Mutations in a minibinder against a Chloroflexota DUF3892 domain-containing protein

The starting design was an 88-residue minibinder that lay edge to edge with a strand of its target, a DUF3892 domain-containing protein from Chloroflexota. All structures and binding outcomes were computed, not measured.

Target sequence: MAKKFDGVIEAVRYKNGQITIVRAFERRGATFSDRVLLDRKEFLERLKKGQRYVIGKRTELLASTFEVQEKSVQVLEQNGGEIISTRPDADHDELEQAPVF

Starting design: GDFTVEAEEEEDYVDIVIRYEDNGENKEVHVNIPKDLPKPVLKVRASKGTFEIVREEVADRYRRRLESQGYRPLEVPGSPFVVFVREN

Modelled complex:
Amino acid sequence: MAKKFDGVIEAVRYKNGQITIVRAFERRGATFSDRVLLDRKEFLERLKKGQRYVIGKRTELLASTFEVQEKSVQVLEQNGGEIISTRPDADHDELEQAPVF
Amino acid sequence: GDFTVEAEEEEDYVDIVIRYEDNGENKEVHVNIPKDLPKPVLKVRASKGTFEIVREEVADRYRRRLESQGYRPLEVPGSPFVVFVREN
């Protein structure tokens, strides 16, 4: 049974080593949204609600078609701070294989 | 290459998932097909190949042409669609 995702991150922006914006497509029932920009706070809110985001791209417009990496984005909490990463052992923000914009 | 395909039927759509390894990375292509979509065939370009997803009821009509173009079928258990692949 395939793991469903709630969002696809197609690109990421960093400032001072931290994610500040992601560009994503988000699930809207049977379809997905057009591109949206989520700042760090909005993205963390979604992740903390348990929404699953993966790194990938929209390959075709019809049928909400995406090619994605198997890994999902995680939030790691250390020393009162939050790290957003696709690596389970991360000590800094990093979305592997996501193009920077 | 090795492709696995599964389909999960939902109330209003079918979710087709195609899995493969590309350049050492595991990848998935997810196709969320609304049940009321009027097109009988969807073409999906991906990193390791092109897929043609065809409604089962018309798949025989398209099979000869697709195979002549280099496509081969993939097994999709319990699905209203047949998936064909042409590898890069």

In binder strand 3, Asn26, Glu28, His30 and Asn32 formed backbone hydrogen bonds with target Glu70, Val68, Phe66 and Ala63, respectively. Strands 1 and 2 met the target's N-terminus, where acidic side chains paired with its Lys4. Strand 4 and the following loop lay along target Glu60, Leu62, Thr65 and Glu67. Each variant was built on, and compared with, the working design, the best obtained up to that point.

1. Here, mutating glutamate 28 and serine 47 to aspartate sharply lowered predicted binding. Asp28 still held a negative charge near target Glu70. Asp47 gained a salt bridge to target Lys57 but replaced hydrogen bonds to target Glu67 with a probably repulsive pairing of acids.

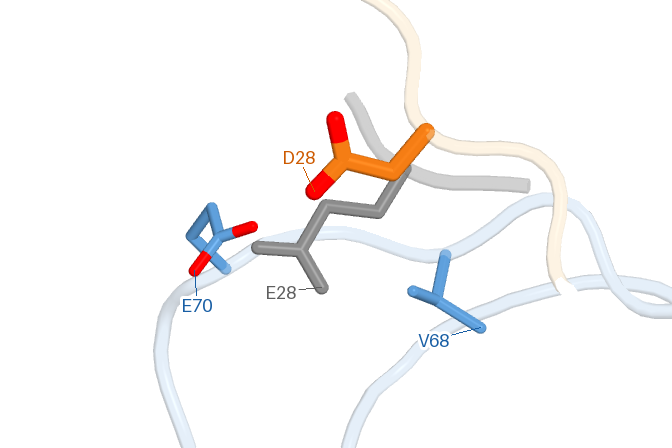
Glutamate 28 to aspartate beside target Val68 and Glu70, with the old side chain gray, the new one orange and target residues blue. Dashes in these pictures mark polar contacts in a single prediction; some don't hold up in repeat predictions, and the text doesn't count them.

2. With isoleucine 33 to valine and serine 47 to alanine, modelled binding weakened greatly. Ala47 kept the backbone hydrogen bond to target Glu67 but lacked the hydroxyl that had bonded to it. Position 33 lost only a marginal contact, suggesting that the hydroxyl mattered.

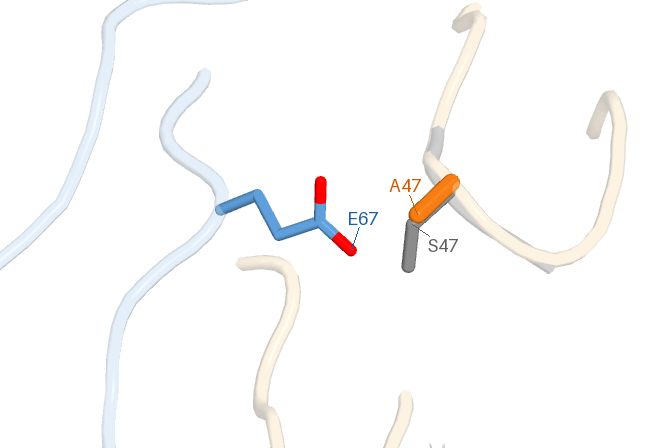
Serine 47 to alanine beside target Glu67.

3. The complex bearing histidine 30 to phenylalanine and arginine 45 to glycine was predicted to be looser. Phe30 reached target Phe32 as well as Phe5, while Gly45 lost the backbone bond to target Glu60. The added aromatic contact brought no net benefit.

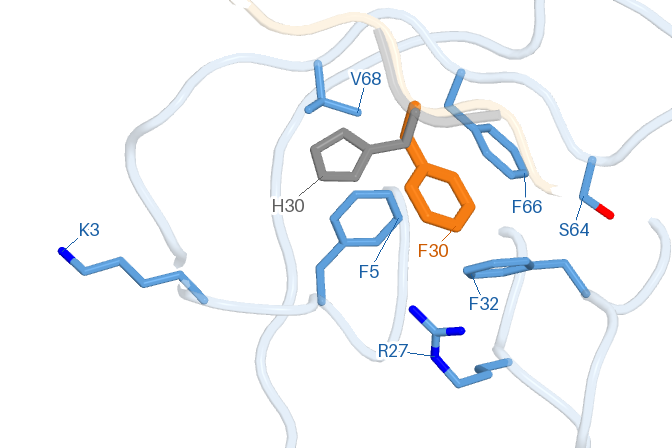
Histidine 30 to phenylalanine near target Phe5, Phe32 and Phe66.

4. For the variant with glutamate 28 to tyrosine and valine 29 to tryptophan, computed affinity fell steeply. Tyr28 lay against target Ala2 and Glu70, and Trp29 against target Glu67. Binder Asn26 lost its hold on target Glu70, so the bulky rings may have pried apart that end of the paired strands.

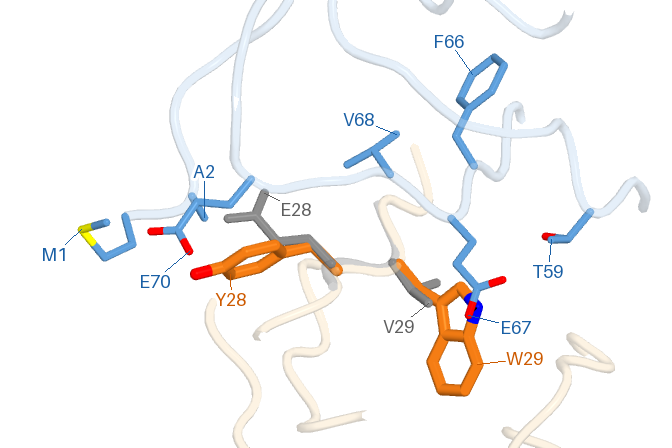
Glutamate 28 to tyrosine and valine 29 to tryptophan near target Ala2, Glu67, Val68 and Glu70.

5. The prediction for lysine 43 to aspartate with arginine 45 to tyrosine was much poorer binding. Tyr45 lost the backbone bond to target Glu60, and binder Asn26 lost its hydrogen bonds to target Glu70. Asp43, like the lysine, only grazed target Glu60, but an acid there may have been unfavorable.

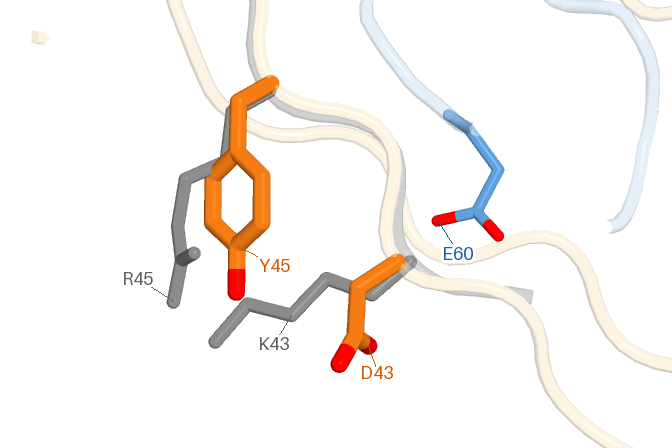
Lysine 43 to aspartate and arginine 45 to tyrosine beside target Glu60.

6. Here valine 17 to threonine and serine 47 to proline markedly lowered predicted binding. Thr17 no longer rested on target Ala2. Proline, having neither a hydroxyl nor an amide hydrogen, could not donate the serine's hydrogen bonds to target Glu67, a likely source of the decline.

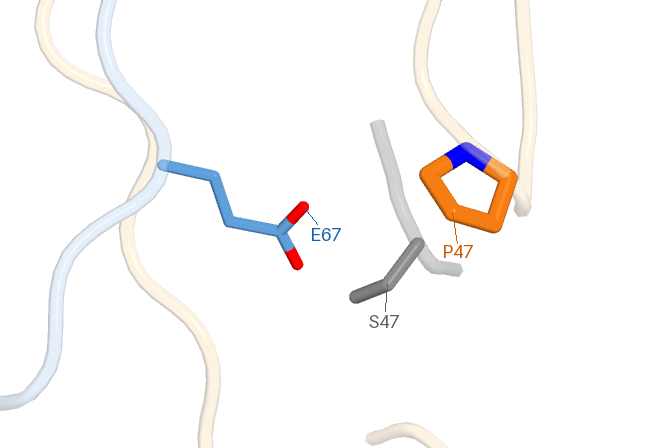
Serine 47 to proline beside target Glu67.

7. With glutamate 6 to aspartate and valine 17 to isoleucine, predicted binding held steady. The shorter Asp6 fell away from target Met1 and Ala2, and Ile17 only brushed the latter. These contacts seemed dispensable, although binder Tyr13 and Val31 made new ones that may have compensated. The starting design was retained.

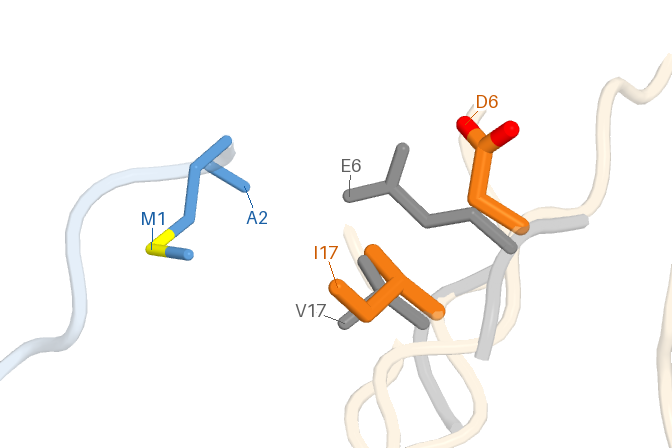
Glutamate 6 to aspartate and valine 17 to isoleucine near target Met1 and Ala2.

8. The complex bearing threonine 4 to glutamate, glutamate 28 to serine and leucine 37 to phenylalanine was predicted to be tighter. Ser28 kept the backbone bond to target Val68 and removed the like charge beside target Glu70. Phe37 made a new hydrophobic contact with target Leu62, while position 4 stayed out of the interface. Either change in contacts could have helped, and this variant became the working design.

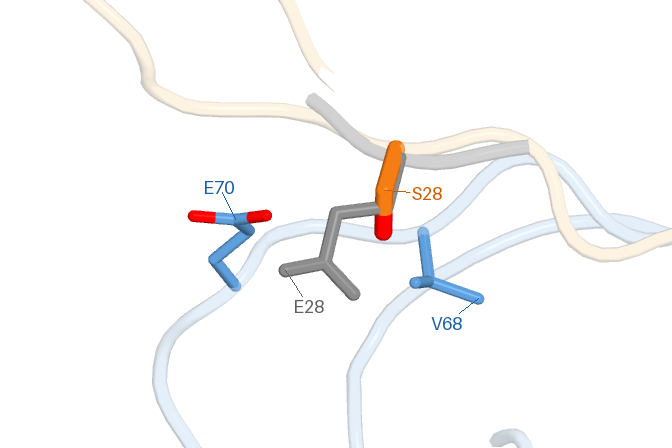
Glutamate 28 to serine beside target Val68 and Glu70.

9. For the variant with arginine 19 to valine and glutamate 25 to asparagine, computed affinity roughly matched that of the working design. Position 19 had little contact before or after. Asn25 gave up a salt bridge to target Lys71, which was apparently nonessential. Neither mutation was kept.

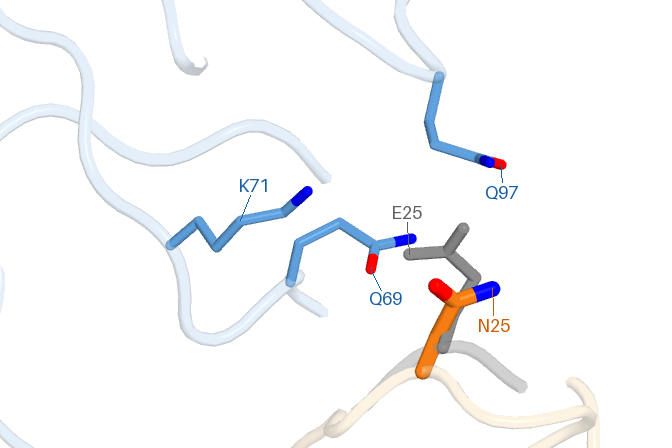
Glutamate 25 to asparagine near target Gln69, Lys71 and Gln97.

10. The prediction for glutamate 6 to lysine, histidine 30 to leucine and arginine 45 to lysine was essentially unchanged binding. Lys6 left the target's N-terminus, and Lys45 lost the backbone bond and salt bridge to target Glu60. Leu30 preserved the strand pairing and touched target Phe5 and Phe32, possibly offsetting those losses. The working design stood.

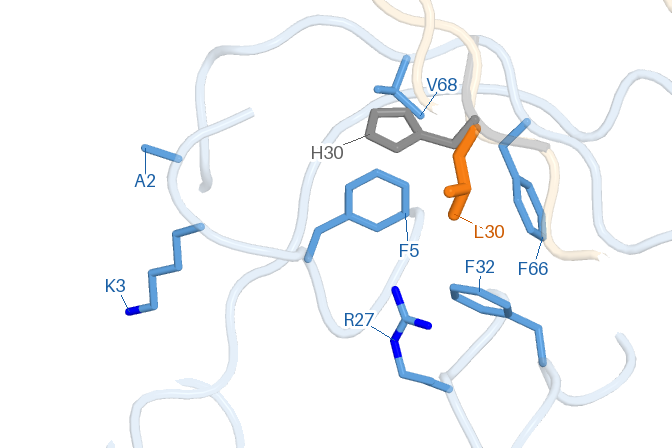
Histidine 30 to leucine near target Phe5, Phe32 and Phe66.

11. Here alanine 46 to glycine and glutamate 52 to tryptophan raised predicted binding, and both were carried forward. Position 46 only skimmed target Glu67 and position 52 lay outside the interface, before and after, so their own contacts did not explain the gain. Elsewhere, binder Tyr13 gained a hydrogen bond to target Arg27, and binder Asn32 gained one to target Ser64.

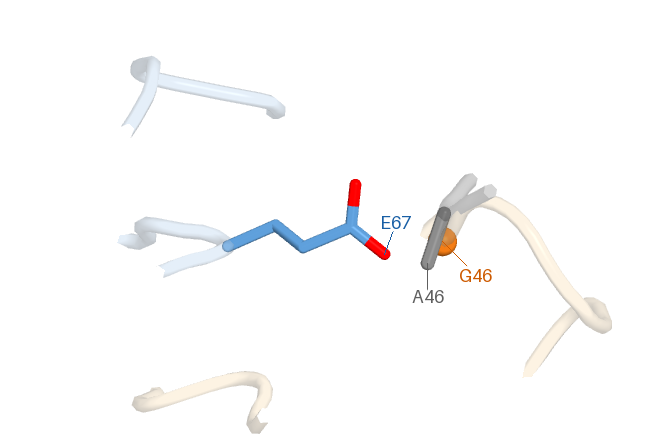
Alanine 46 to glycine beside target Glu67.

12. With asparagine 26 to lysine, arginine 45 to tyrosine and glycine 46 to valine, modelled binding weakened. Lys26 lost the backbone pairing with target Glu70, despite its complementary charge. Tyr45 lost bonds to target Thr59 and Glu60, and Val46 drew away from target Glu67. The shortened strand pairing was one plausible cause.

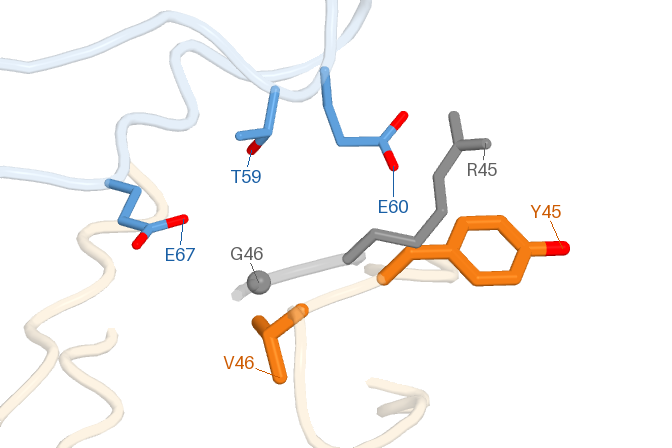
Arginine 45 to tyrosine and glycine 46 to valine near target Thr59, Glu60 and Glu67.

13. The complex bearing glutamate 6 to isoleucine and lysine 43 to glutamate was predicted to be looser. Ile6 lost most contact with target Met1 and Ala2, but such losses had been tolerated in variants 7 and 10. Glu43 moved out of reach of target Glu60, and repulsion between these acids may have contributed.

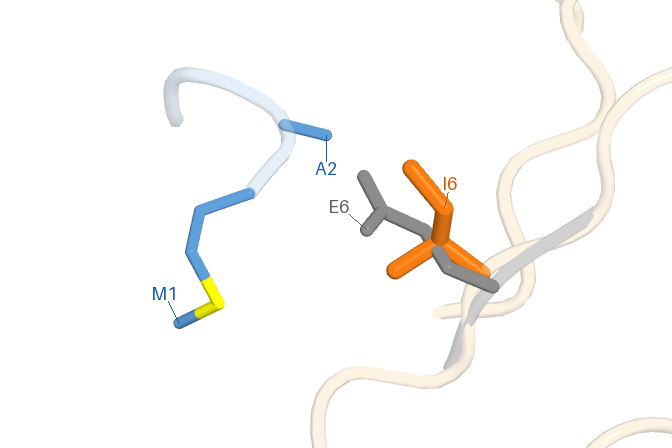
Glutamate 6 to isoleucine near target Met1 and Ala2.

14. For the variant with valine 31 to isoleucine and leucine 42 to alanine, computed affinity dropped sharply. Ile31 made firmer contact with target Thr65. However, the small Ala42 no longer reached target Leu62, and binder Phe37 and Lys39 also lost contacts with that loop, suggesting that a hydrophobic patch had come apart.

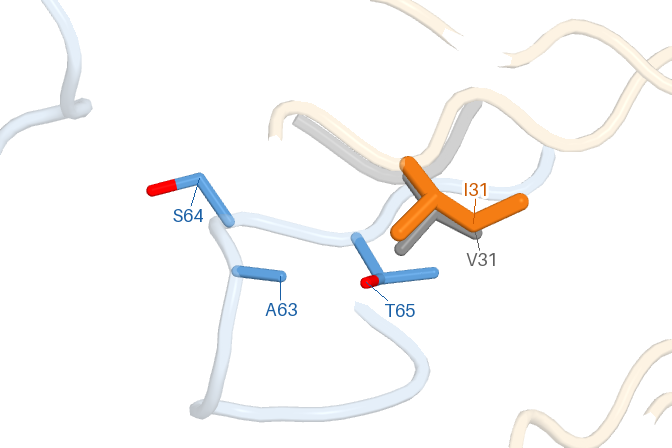
Valine 31 to isoleucine beside target Ala63, Ser64 and Thr65.

15. The prediction for aspartate 15 to leucine with tyrosine 20 to phenylalanine was improved binding, and both entered the working design. Asp15 had by then ceased to engage the target, whereas Leu15 lay against target Lys4. Phe20 traded a hydrogen bond for nonpolar contact with target Glu67. The methylene groups of these charged target residues may have offered useful hydrophobic surface.

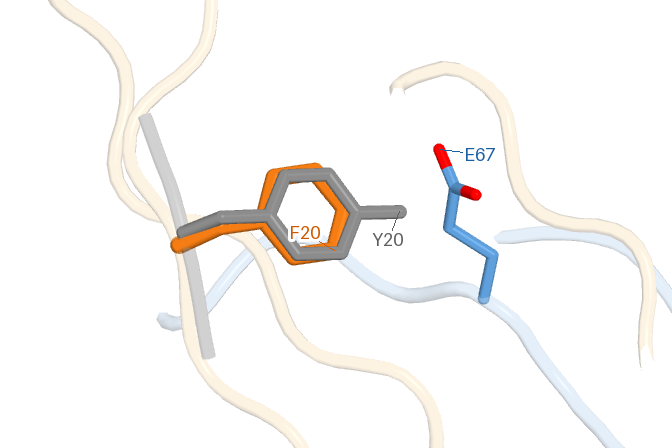
Tyrosine 20 to phenylalanine beside target Glu67.

16. Here glutamate 8 to arginine, glutamate 10 to leucine and lysine 43 to leucine kept predicted binding level. The salt bridges to target Lys4 disappeared, while Arg8 met target Met1 and bonded to the backbone of target Ala2, perhaps in compensation. The neutral Leu43 remained at the fringe of target Glu60. None was adopted.

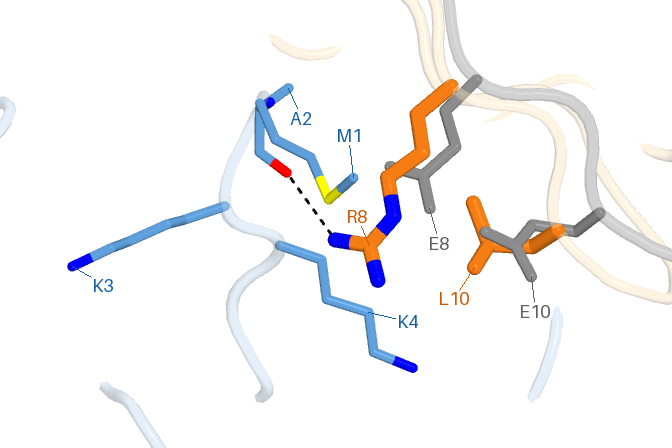
Glutamate 8 to arginine and glutamate 10 to leucine near target Met1, Ala2, Lys3 and Lys4.

17. With glutamate 8 to aspartate, glutamate 10 to tryptophan and histidine 30 to isoleucine, modelled binding weakened severely. Trp10 lay against target Lys4, but the salt bridges to that lysine and its contact with binder Leu15 were lost. Ile30 kept the strand pairing and touched target Phe5 and Val68. Since variant 16 had tolerated losing the bridges, displacement of Leu15 or a poor fit of the β-branched Ile30 seemed likelier causes.

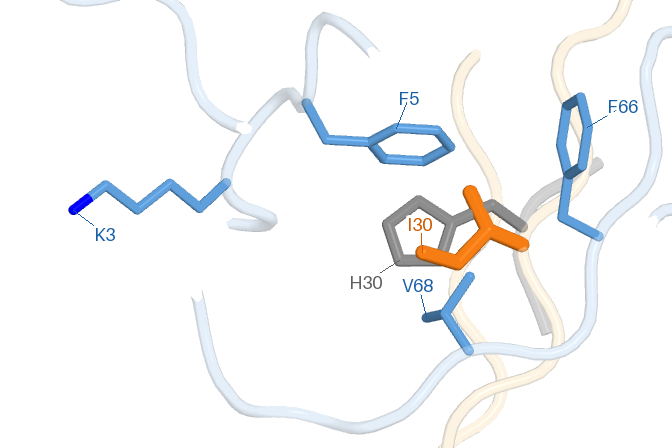
Histidine 30 to isoleucine near target Phe5, Phe66 and Val68.

18. The complex bearing tyrosine 13 to phenylalanine, lysine 27 to isoleucine and arginine 45 to serine was predicted to be about as tight as before, and the mutations were not kept. Phe13 stayed against target Ala30 but lost the hydrogen bond to target Arg27. Ile27 fitted more closely against target Glu67 and Gln69. Ser45 gave up the bonds to target Glu60, which, as in variant 10, appeared expendable.

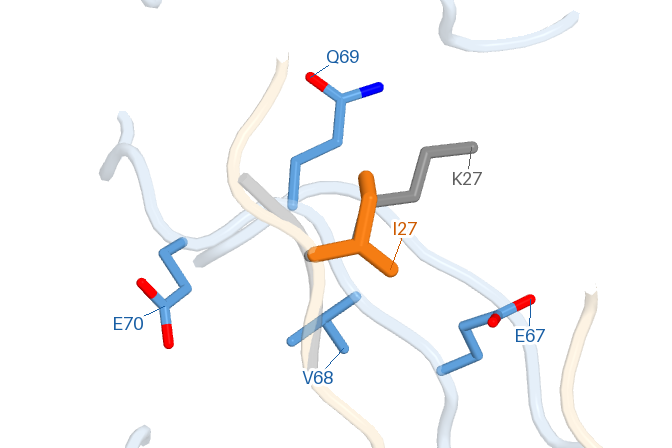
Lysine 27 to isoleucine beside target Glu67, Val68, Gln69 and Glu70.

Variant 15, which also carried the mutations of variants 8 and 11, was the best overall. Its interface was modelled with confidence, and its predicted binding was far stronger than that of the starting design.

Final design: GDFEVEAEEEEDYVLIVIRFEDNGENKSVHVNIPKDFPKPVLKVRGSKGTFWIVREEVADRYRRRLESQGYRPLEVPGSPFVVFVREN

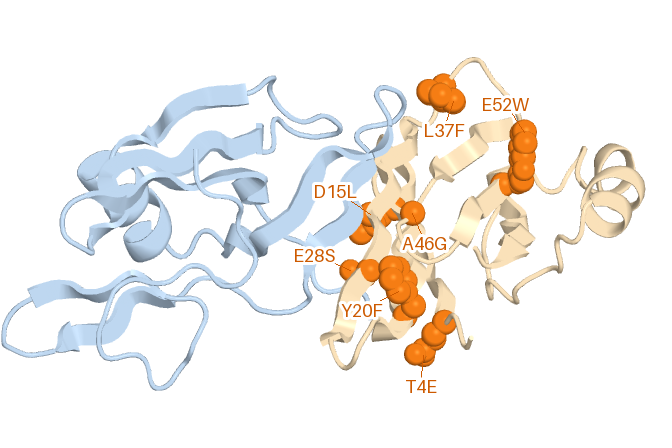
The final complex, with the target pale blue, the binder pale orange and side chains differing from the start as orange spheres.

Because mutations were always combined, the preferences at single positions remained inferences. The predictions favored unbroken backbone pairing of binder Asn26, Ser28, His30 and Asn32 with the target edge from Ala63 to Glu70. They favored a small, neutral side chain at binder position 28, histidine or leucine at 30, and serine at 47 to donate hydrogen bonds to target Glu67. Nonpolar side chains suited binder positions 37 and 42 against target Leu62, position 15 against target Lys4, and position 20 against target Glu67. Gly46 and Trp52 helped as a pair for unclear reasons, while individual salt bridges at the rim appeared replaceable. The predictions argued against acids at binder positions 28, 43 and 47, which faced target glutamates, against large rings at 28 and 29 together, and against trimming Leu42 or replacing Ser47.